# Mutating a minibinder against phenylalanyl-tRNA synthetase

The target is the alpha subunit of bacterial phenylalanyl-tRNA synthetase.

Target sequence: MQETGLEAELYFLNHYKNIKTFSNGHLKDMRLFGDGYDFYIQTNKQAFLVEVKGIRDKQGALRLTQKEYDQAQAYSHDYVLVVVLNLSEKPYLLSIANPLKHLEFKVCERKQKSILEYHLIGQIK

Starting binder: MLRVRLRYRGEFIEVEVENPEEVVEELRRRGIDPRDVRLDPVRNFSLPVEDIDRIFDILFEFR

The two are predicted to dock like this:
Amino acid sequence: MQETGLEAELYFLNHYKNIKTFSNGHLKDMRLFGDGYDFYIQTNKQAFLVEVKGIRDKQGALRLTQKEYDQAQAYSHDYVLVVVLNLSEKPYLLSIANPLKHLEFKVCERKQKSILEYHLIGQIK
Amino acid sequence: MLRVRLRYRGEFIEVEVENPEEVVEELRRRGIDPRDVRLDPVRNFSLPVEDIDRIFDILFEFR
Repeated sequence: MQETGLEAELYFLNHYKNIKTFSNGHLKDMRLFGDGYDFYIQTNKQAFLVEVKGIRDKQGALRLTQKEYDQAQAYSHDYVLVVVLNLSEKPYLLSIANPLKHLEFKVCERKQKSILEYHLIGQIK
Repeated sequence: MLRVRLRYRGEFIEVEVENPEEVVEELRRRGIDPRDVRLDPVRNFSLPVEDIDRIFDILFEFR
């Protein structure tokens, strides 16, 4: 997952302007800030919080950390989940604004630290 | 003059400064610990890009 995440983020950085809402945006790398999203994109009309997830195949499972889930809930339409699919071959982007409105997650607790994660019910495709 | 919208422990606050480097000094003048403050990422989209980027970095240095 760590290497897949880095590949997805690099692909996004090189191709995000292909997403119409981001095409004229200024991007700031927020990955080291630890605030529940990877990138901040400022346009002349709006700012976006962008989380990037990578999947090696044309479909797969997704997880959100507590911080990612909280930010997706707090910022709704301004929070965009970008999924980079098919990383093993020719990747492509799926962009989902307000992901909690369009995707259903179940909560999962990691026993050792009482850390919550949110797992997509079904598969993204 | 920059009107910078910030979050302090869930509260919305706003400071007025002439440049990004003054944000921390203004917070301290108000008795607010800069380590507990985050830039509101959405409510500042109308500020100059350079100022937003700089404020993110300045506040992160205290974390």

All structures and binding outcomes described here are computed predictions, and none comes from an experiment.

## Step 1: V42R/F56L

In prediction, V42R/F56L is a setback. In the starting binder, loop residue Val42 rests against the target's Tyr75 and Asp78, while Phe56, on helix 2, covers the target's Lys28, Met30, Phe33 and Tyr40. The variant cannot be placed reliably, so its contacts offer no explanation. The starting design remains the incumbent.

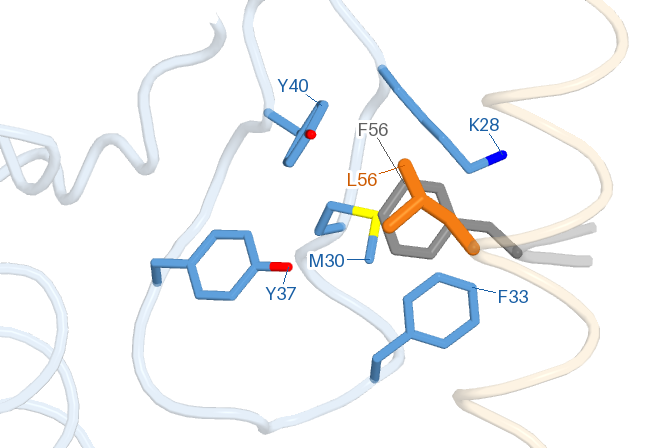
F56L, with the old side chain gray, the new one orange, and target Lys28, Met30, Phe33, Tyr37 and Tyr40 blue. Each close-up shows one of several predicted models, with close polar atoms joined by dashes; the text goes by what most predictions agree on, which may be fewer bonds.

## Step 2: I52V/F56L

The modelled interaction of the I52V/F56L variant gains strength over the incumbent. Both smaller helix 2 side chains keep their target partners: Tyr40 for Val52, and Lys28, Met30, Phe33 and Tyr40 for Leu56. Elsewhere, binder Asp40 replaces Arg7 in hydrogen bonding to target Tyr75, and binder Pro41 loses its backbone hydrogen bond to target Tyr40. Reduced bulk may let the binder settle differently, though neither mutation can take sole credit. Both are carried forward.

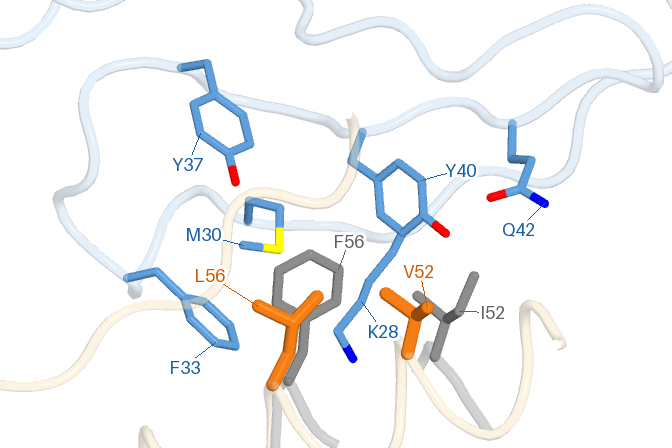
I52V/F56L beside target Lys28, Met30, Phe33, Tyr37, Tyr40 and Gln42.

## Step 3: R7K/D53E

Should R7K/D53E be adopted, the target is expected to be held far more weakly. On strand 1, Arg7 only grazes target Gln71, and Lys7 finds no lasting partner. On helix 2, Glu53 keeps the aspartate's contacts with target His26 and Lys28. However, binder Pro41 loses target Leu49, and binder Leu56 loses target Tyr40, perhaps because the longer acid displaces the binder. The incumbent stays.

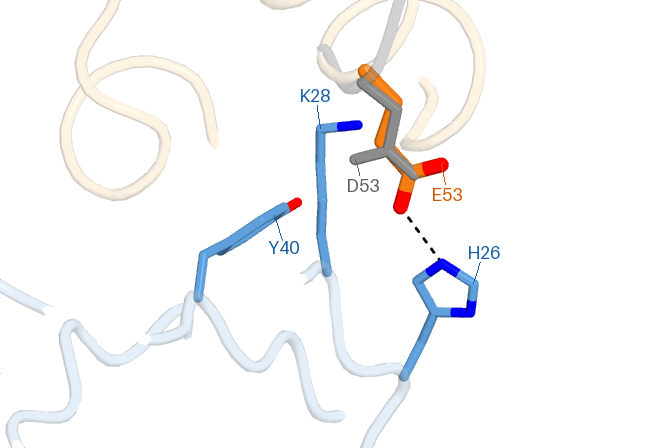
D53E beside target His26, Lys28 and Tyr40.

## Step 4: D40E/L56I

For the D40E/L56I variant, predicted affinity declines sharply. In the binder's loop, Glu40 retains the hydrogen bond to target Tyr75 and adds one to Gln71, while Ile56 touches the same target residues as leucine. The contacts do not explain the loss, although glutamate's flexibility or isoleucine's branching within a helix could carry a cost. Neither is kept.

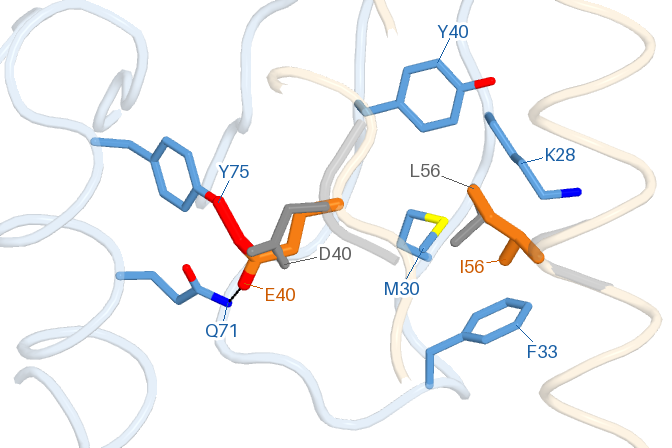
D40E/L56I with target Lys28, Met30, Phe33, Tyr40, Gln71 and Tyr75.

## Step 5: L2W/V49P

L2W/V49P amounts to a computed setback and is dropped. Position 2, on strand 1, makes no persistent target contact with either side chain. Pro49, like valine, lies against target His26 and Gln42. Since the partners are unchanged, the cost may lie within the binder, from proline constraining helix 2 or tryptophan crowding the fold.

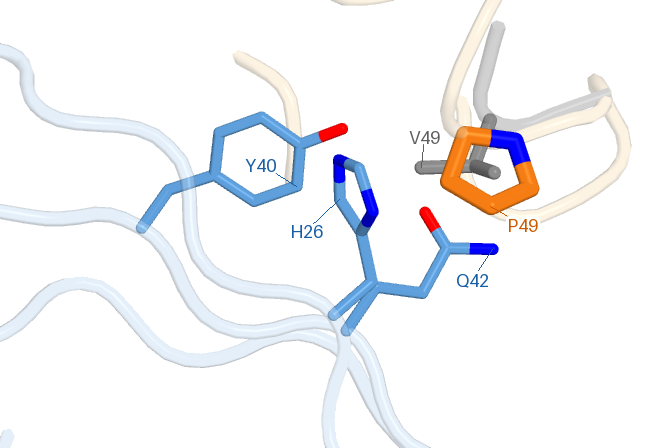
V49P beside target His26, Tyr40 and Gln42.

## Step 6: F45Y

The predicted interaction of the F45Y variant loses strength against the incumbent. The binder's loop residue Phe45 lies along target Gln42, Asn44, Lys45 and Gln46. Tyrosine keeps only the latter two as packing partners, although it and binder Leu47 gain backbone hydrogen bonds to Gln42. These bonds apparently fail to offset the altered packing or the cost of accommodating a hydroxyl. The mutation is set aside.

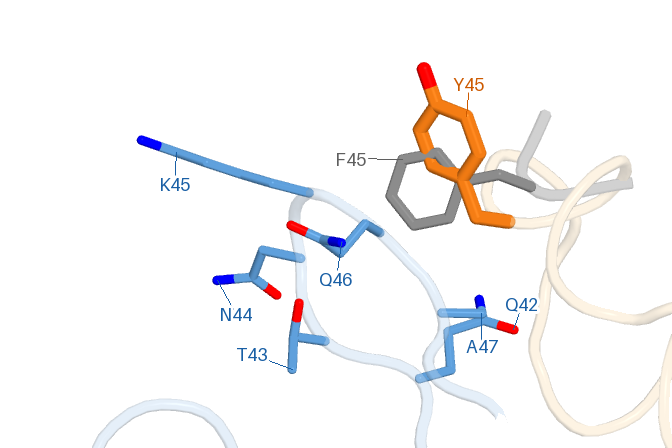
F45Y along the target stretch from Gln42 to Ala47.

## Step 7: R7D/R63Y

With R7D/R63Y, the binder is expected to hold the target more weakly. Its terminal Arg63 forms a salt bridge with target Asp35 and a hydrogen bond to the backbone of Phe33, whereas tyrosine merely leans on Phe33. Losing the charge pair is a plausible cause, but binder Asp7, which reverses a charge and has no stable target contact, may contribute. The incumbent stands.

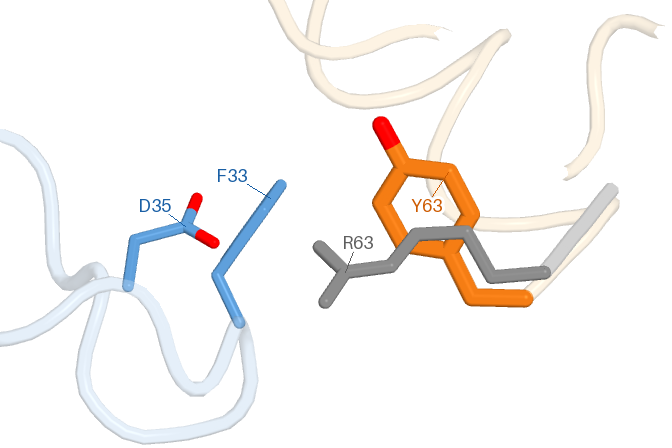
R63Y beside target Phe33 and Asp35.

## Step 8: F45N

For the F45N variant, computed affinity falls steeply. Asparagine hydrogen bonds to the backbone of target Lys45, but of the ring's packing partners it retains only Gln46. A solvated amide probably gains too little from that bond to replace the lost nonpolar contact. F45N is discarded.

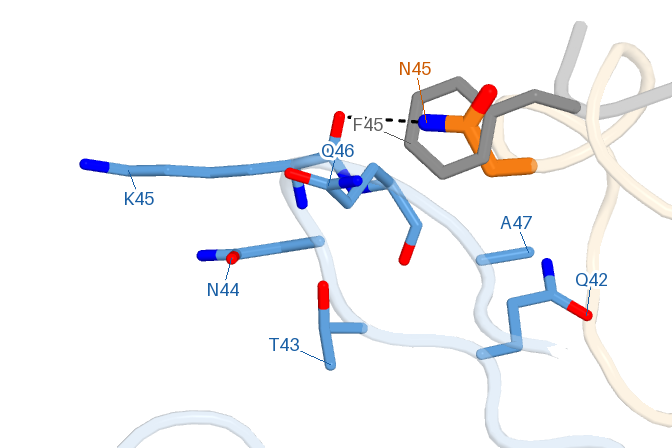
F45N with target residues Gln42 through Ala47.

## Step 9: D40Q/V52L

The prediction for D40Q/V52L is a large setback. In the incumbent, Asp40 hydrogen bonds to target Tyr75, and Val52 touches target Tyr40. The variant yields no trustworthy binding geometry, so the effects of removing the loop's charge and enlarging the helix residue remain unresolved. Neither is retained.

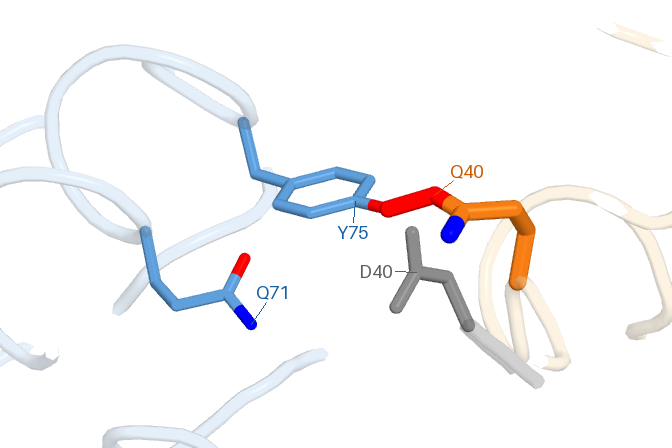
D40Q near target Gln71 and Tyr75.

## Step 10: F45V

The F45V variant's modelled interaction is stronger than the incumbent's. Valine gives up the ring's packing against target Gln42, Asn44 and Lys45, keeps Gln46, and adds Ala47 and a backbone hydrogen bond to Gln42. Tyrosine also makes that bond, so the bond alone is an unlikely explanation. A compact, nonpolar, β-branched residue may fit this loop better than a ring or an amide. F45V joins the incumbent.

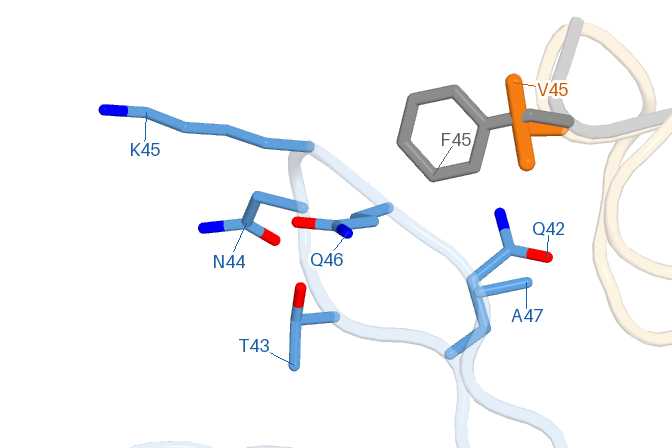
F45V against the target segment from Gln42 to Ala47.

## Step 11: F60V/R63D

Should F60V/R63D be adopted, a far weaker hold on the target is predicted. The incumbent's Phe60, on helix 2, meets target Leu32 and Phe33, and its Arg63 pairs with target Asp35. The variant's placement is uncertain, so repulsion between the new aspartate and Asp35 is only a reasonable guess. Both mutations are dropped.

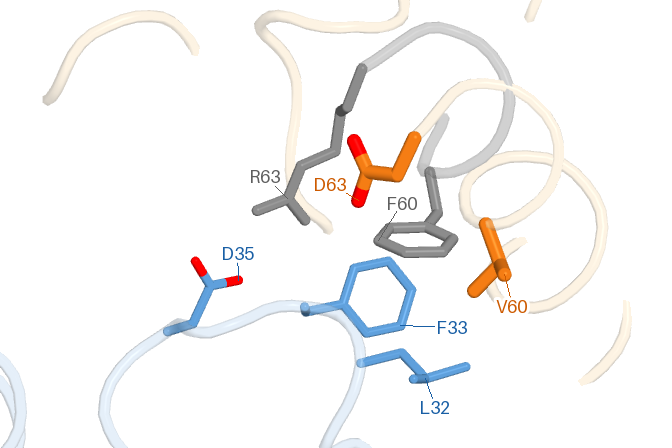
F60V/R63D near target Leu32, Phe33 and Asp35.

## Step 12: V42R/F60G

For the V42R/F60G variant, predicted affinity improves. Binder Val42 touches target Ala47, Leu49 and Tyr75, whereas arginine forms a salt bridge with target Asp78. Gly60 loses target Leu32 and only brushes Phe33. The binder shifts: its Asp40 leaves target Tyr75, its Arg7 and Arg38 settle against that ring, and Arg7 hydrogen bonds to the backbone of target Ala74.

Because V42R fares poorly alongside F56L in step 1, any benefit probably depends on its surroundings. Removing the Phe60 ring may permit the shift. The pair is carried forward.

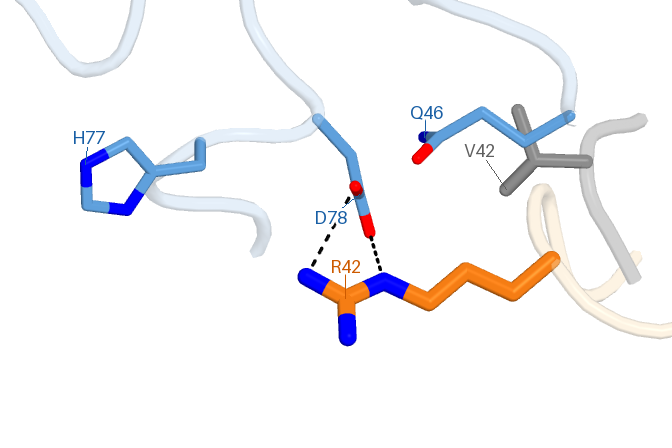
V42R with target Gln46, His77 and Asp78, the old binder superimposed on the new pose.

## Step 13: V45N

V45N is, by prediction, a neutral change. In the shifted binder, Val45 touches only target Asn44; asparagine hydrogen bonds to that residue's backbone and rests against target Lys45. Compared with step 8, there appears to be little packing left to lose. The incumbent keeps valine.

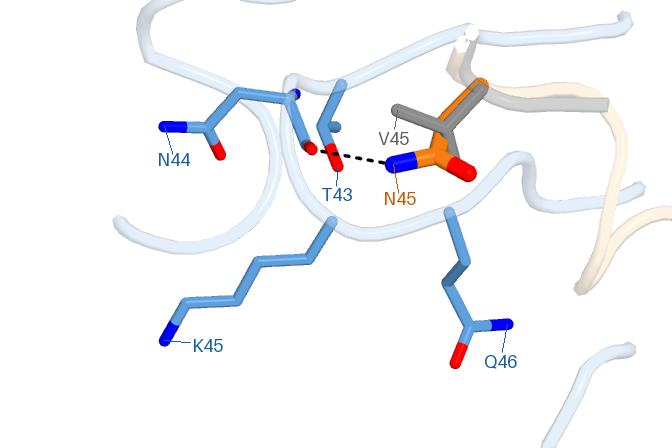
V45N beside target Thr43, Asn44, Lys45 and Gln46.

## Step 14: V15I/D40A

The computed interaction of the V15I/D40A variant loses much strength against the incumbent. Position 15, on strand 2, has no lasting target contact before or after, and Ala40 loses only the aspartate's glancing contact with target Tyr40. The contacts do not account for so large a decline, which may reflect changes in the binder's fold or loop shape. The pair is rejected.

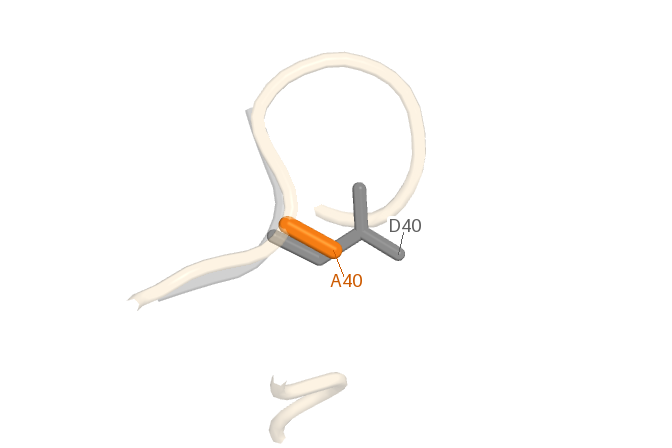
D40A, with no target residue near enough to be drawn.

## Step 15: N19T/V45N

With N19T/V45N, the target is expected to be held much more loosely. Neither side chain at the binder's loop position 19 engages the target steadily, and Asn45 now lacks a stable partner, where valine touches target Asn44. Since V45N alone is neutral, N19T or the combination seems responsible, presumably indirectly. The incumbent is unchanged.

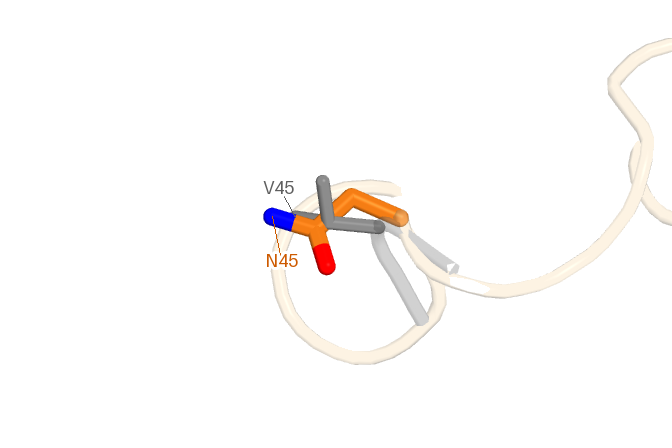
V45N, with the old binder superimposed on the new pose and no target residue close enough to show.

## Step 16: L39F/D53G

For the L39F/D53G variant, modelled affinity declines greatly. The incumbent's Leu39, on strand 3, touches target Tyr40, while its Asp53 hydrogen bonds to target His26 and Gln42. No dependable pose emerges for the variant. Glycine cannot make those side-chain bonds and may loosen helix 2, while phenylalanine may crowd the interface. Neither is kept.

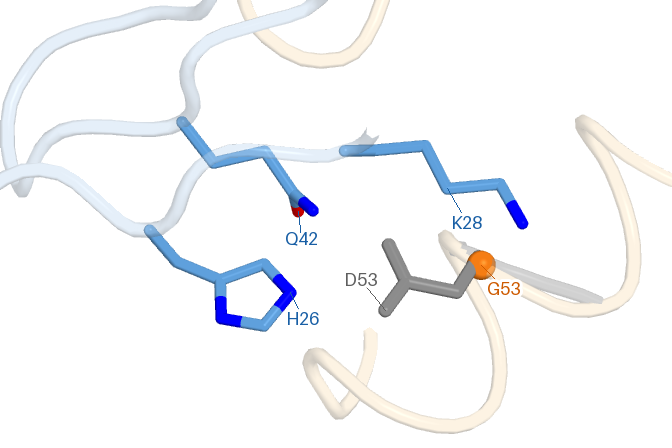
D53G with target His26, Lys28 and Gln42, the variant superimposed on the earlier pose.

## What the target favors

The best design carries V42R/F45V/I52V/F56L/F60G. It has a confidently modelled interface and is predicted to bind far better than the start.

Final sequence: MLRVRLRYRGEFIEVEVENPEEVVEELRRRGIDPRDVRLDPRRNVSLPVEDVDRILDILGEFR

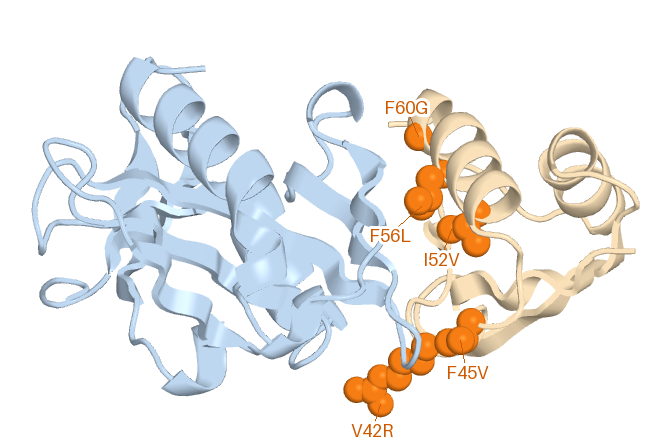
The final complex, with the target pale blue, the binder pale orange and the mutated side chains as orange spheres.

The predictions favor modest aliphatic side chains at the centre of the interface. Binder Leu56 covers target Lys28, Met30 and Tyr40, with binder Leu39 also meeting that tyrosine and binder Val49 and Val52 meeting target Gln42. In the binder's loop, Pro41 nestles among target Ala47, Leu49 and Tyr75. Valine suits position 45, where asparagine is tolerated only after the pose shifts.

Around this centre, they favor complementary polar groups. Binder Asp53 hydrogen bonds to target His26 and Gln42, and binder Asp57 pairs with target Lys28. The binder's arginines at 38 and 63 meet target Asp35, the one at 42 meets Asp78, and the one at 7 meets Ala74 and Tyr75. Position 60 needs no ring when Arg42 is present.

The predictions disfavor tyrosine at binder position 45 in the earlier pose. They also caution against replacing the binder's Arg7, Asp40, Asp53 or Arg63, even conservatively in the first three cases, although that evidence comes entirely from paired mutations.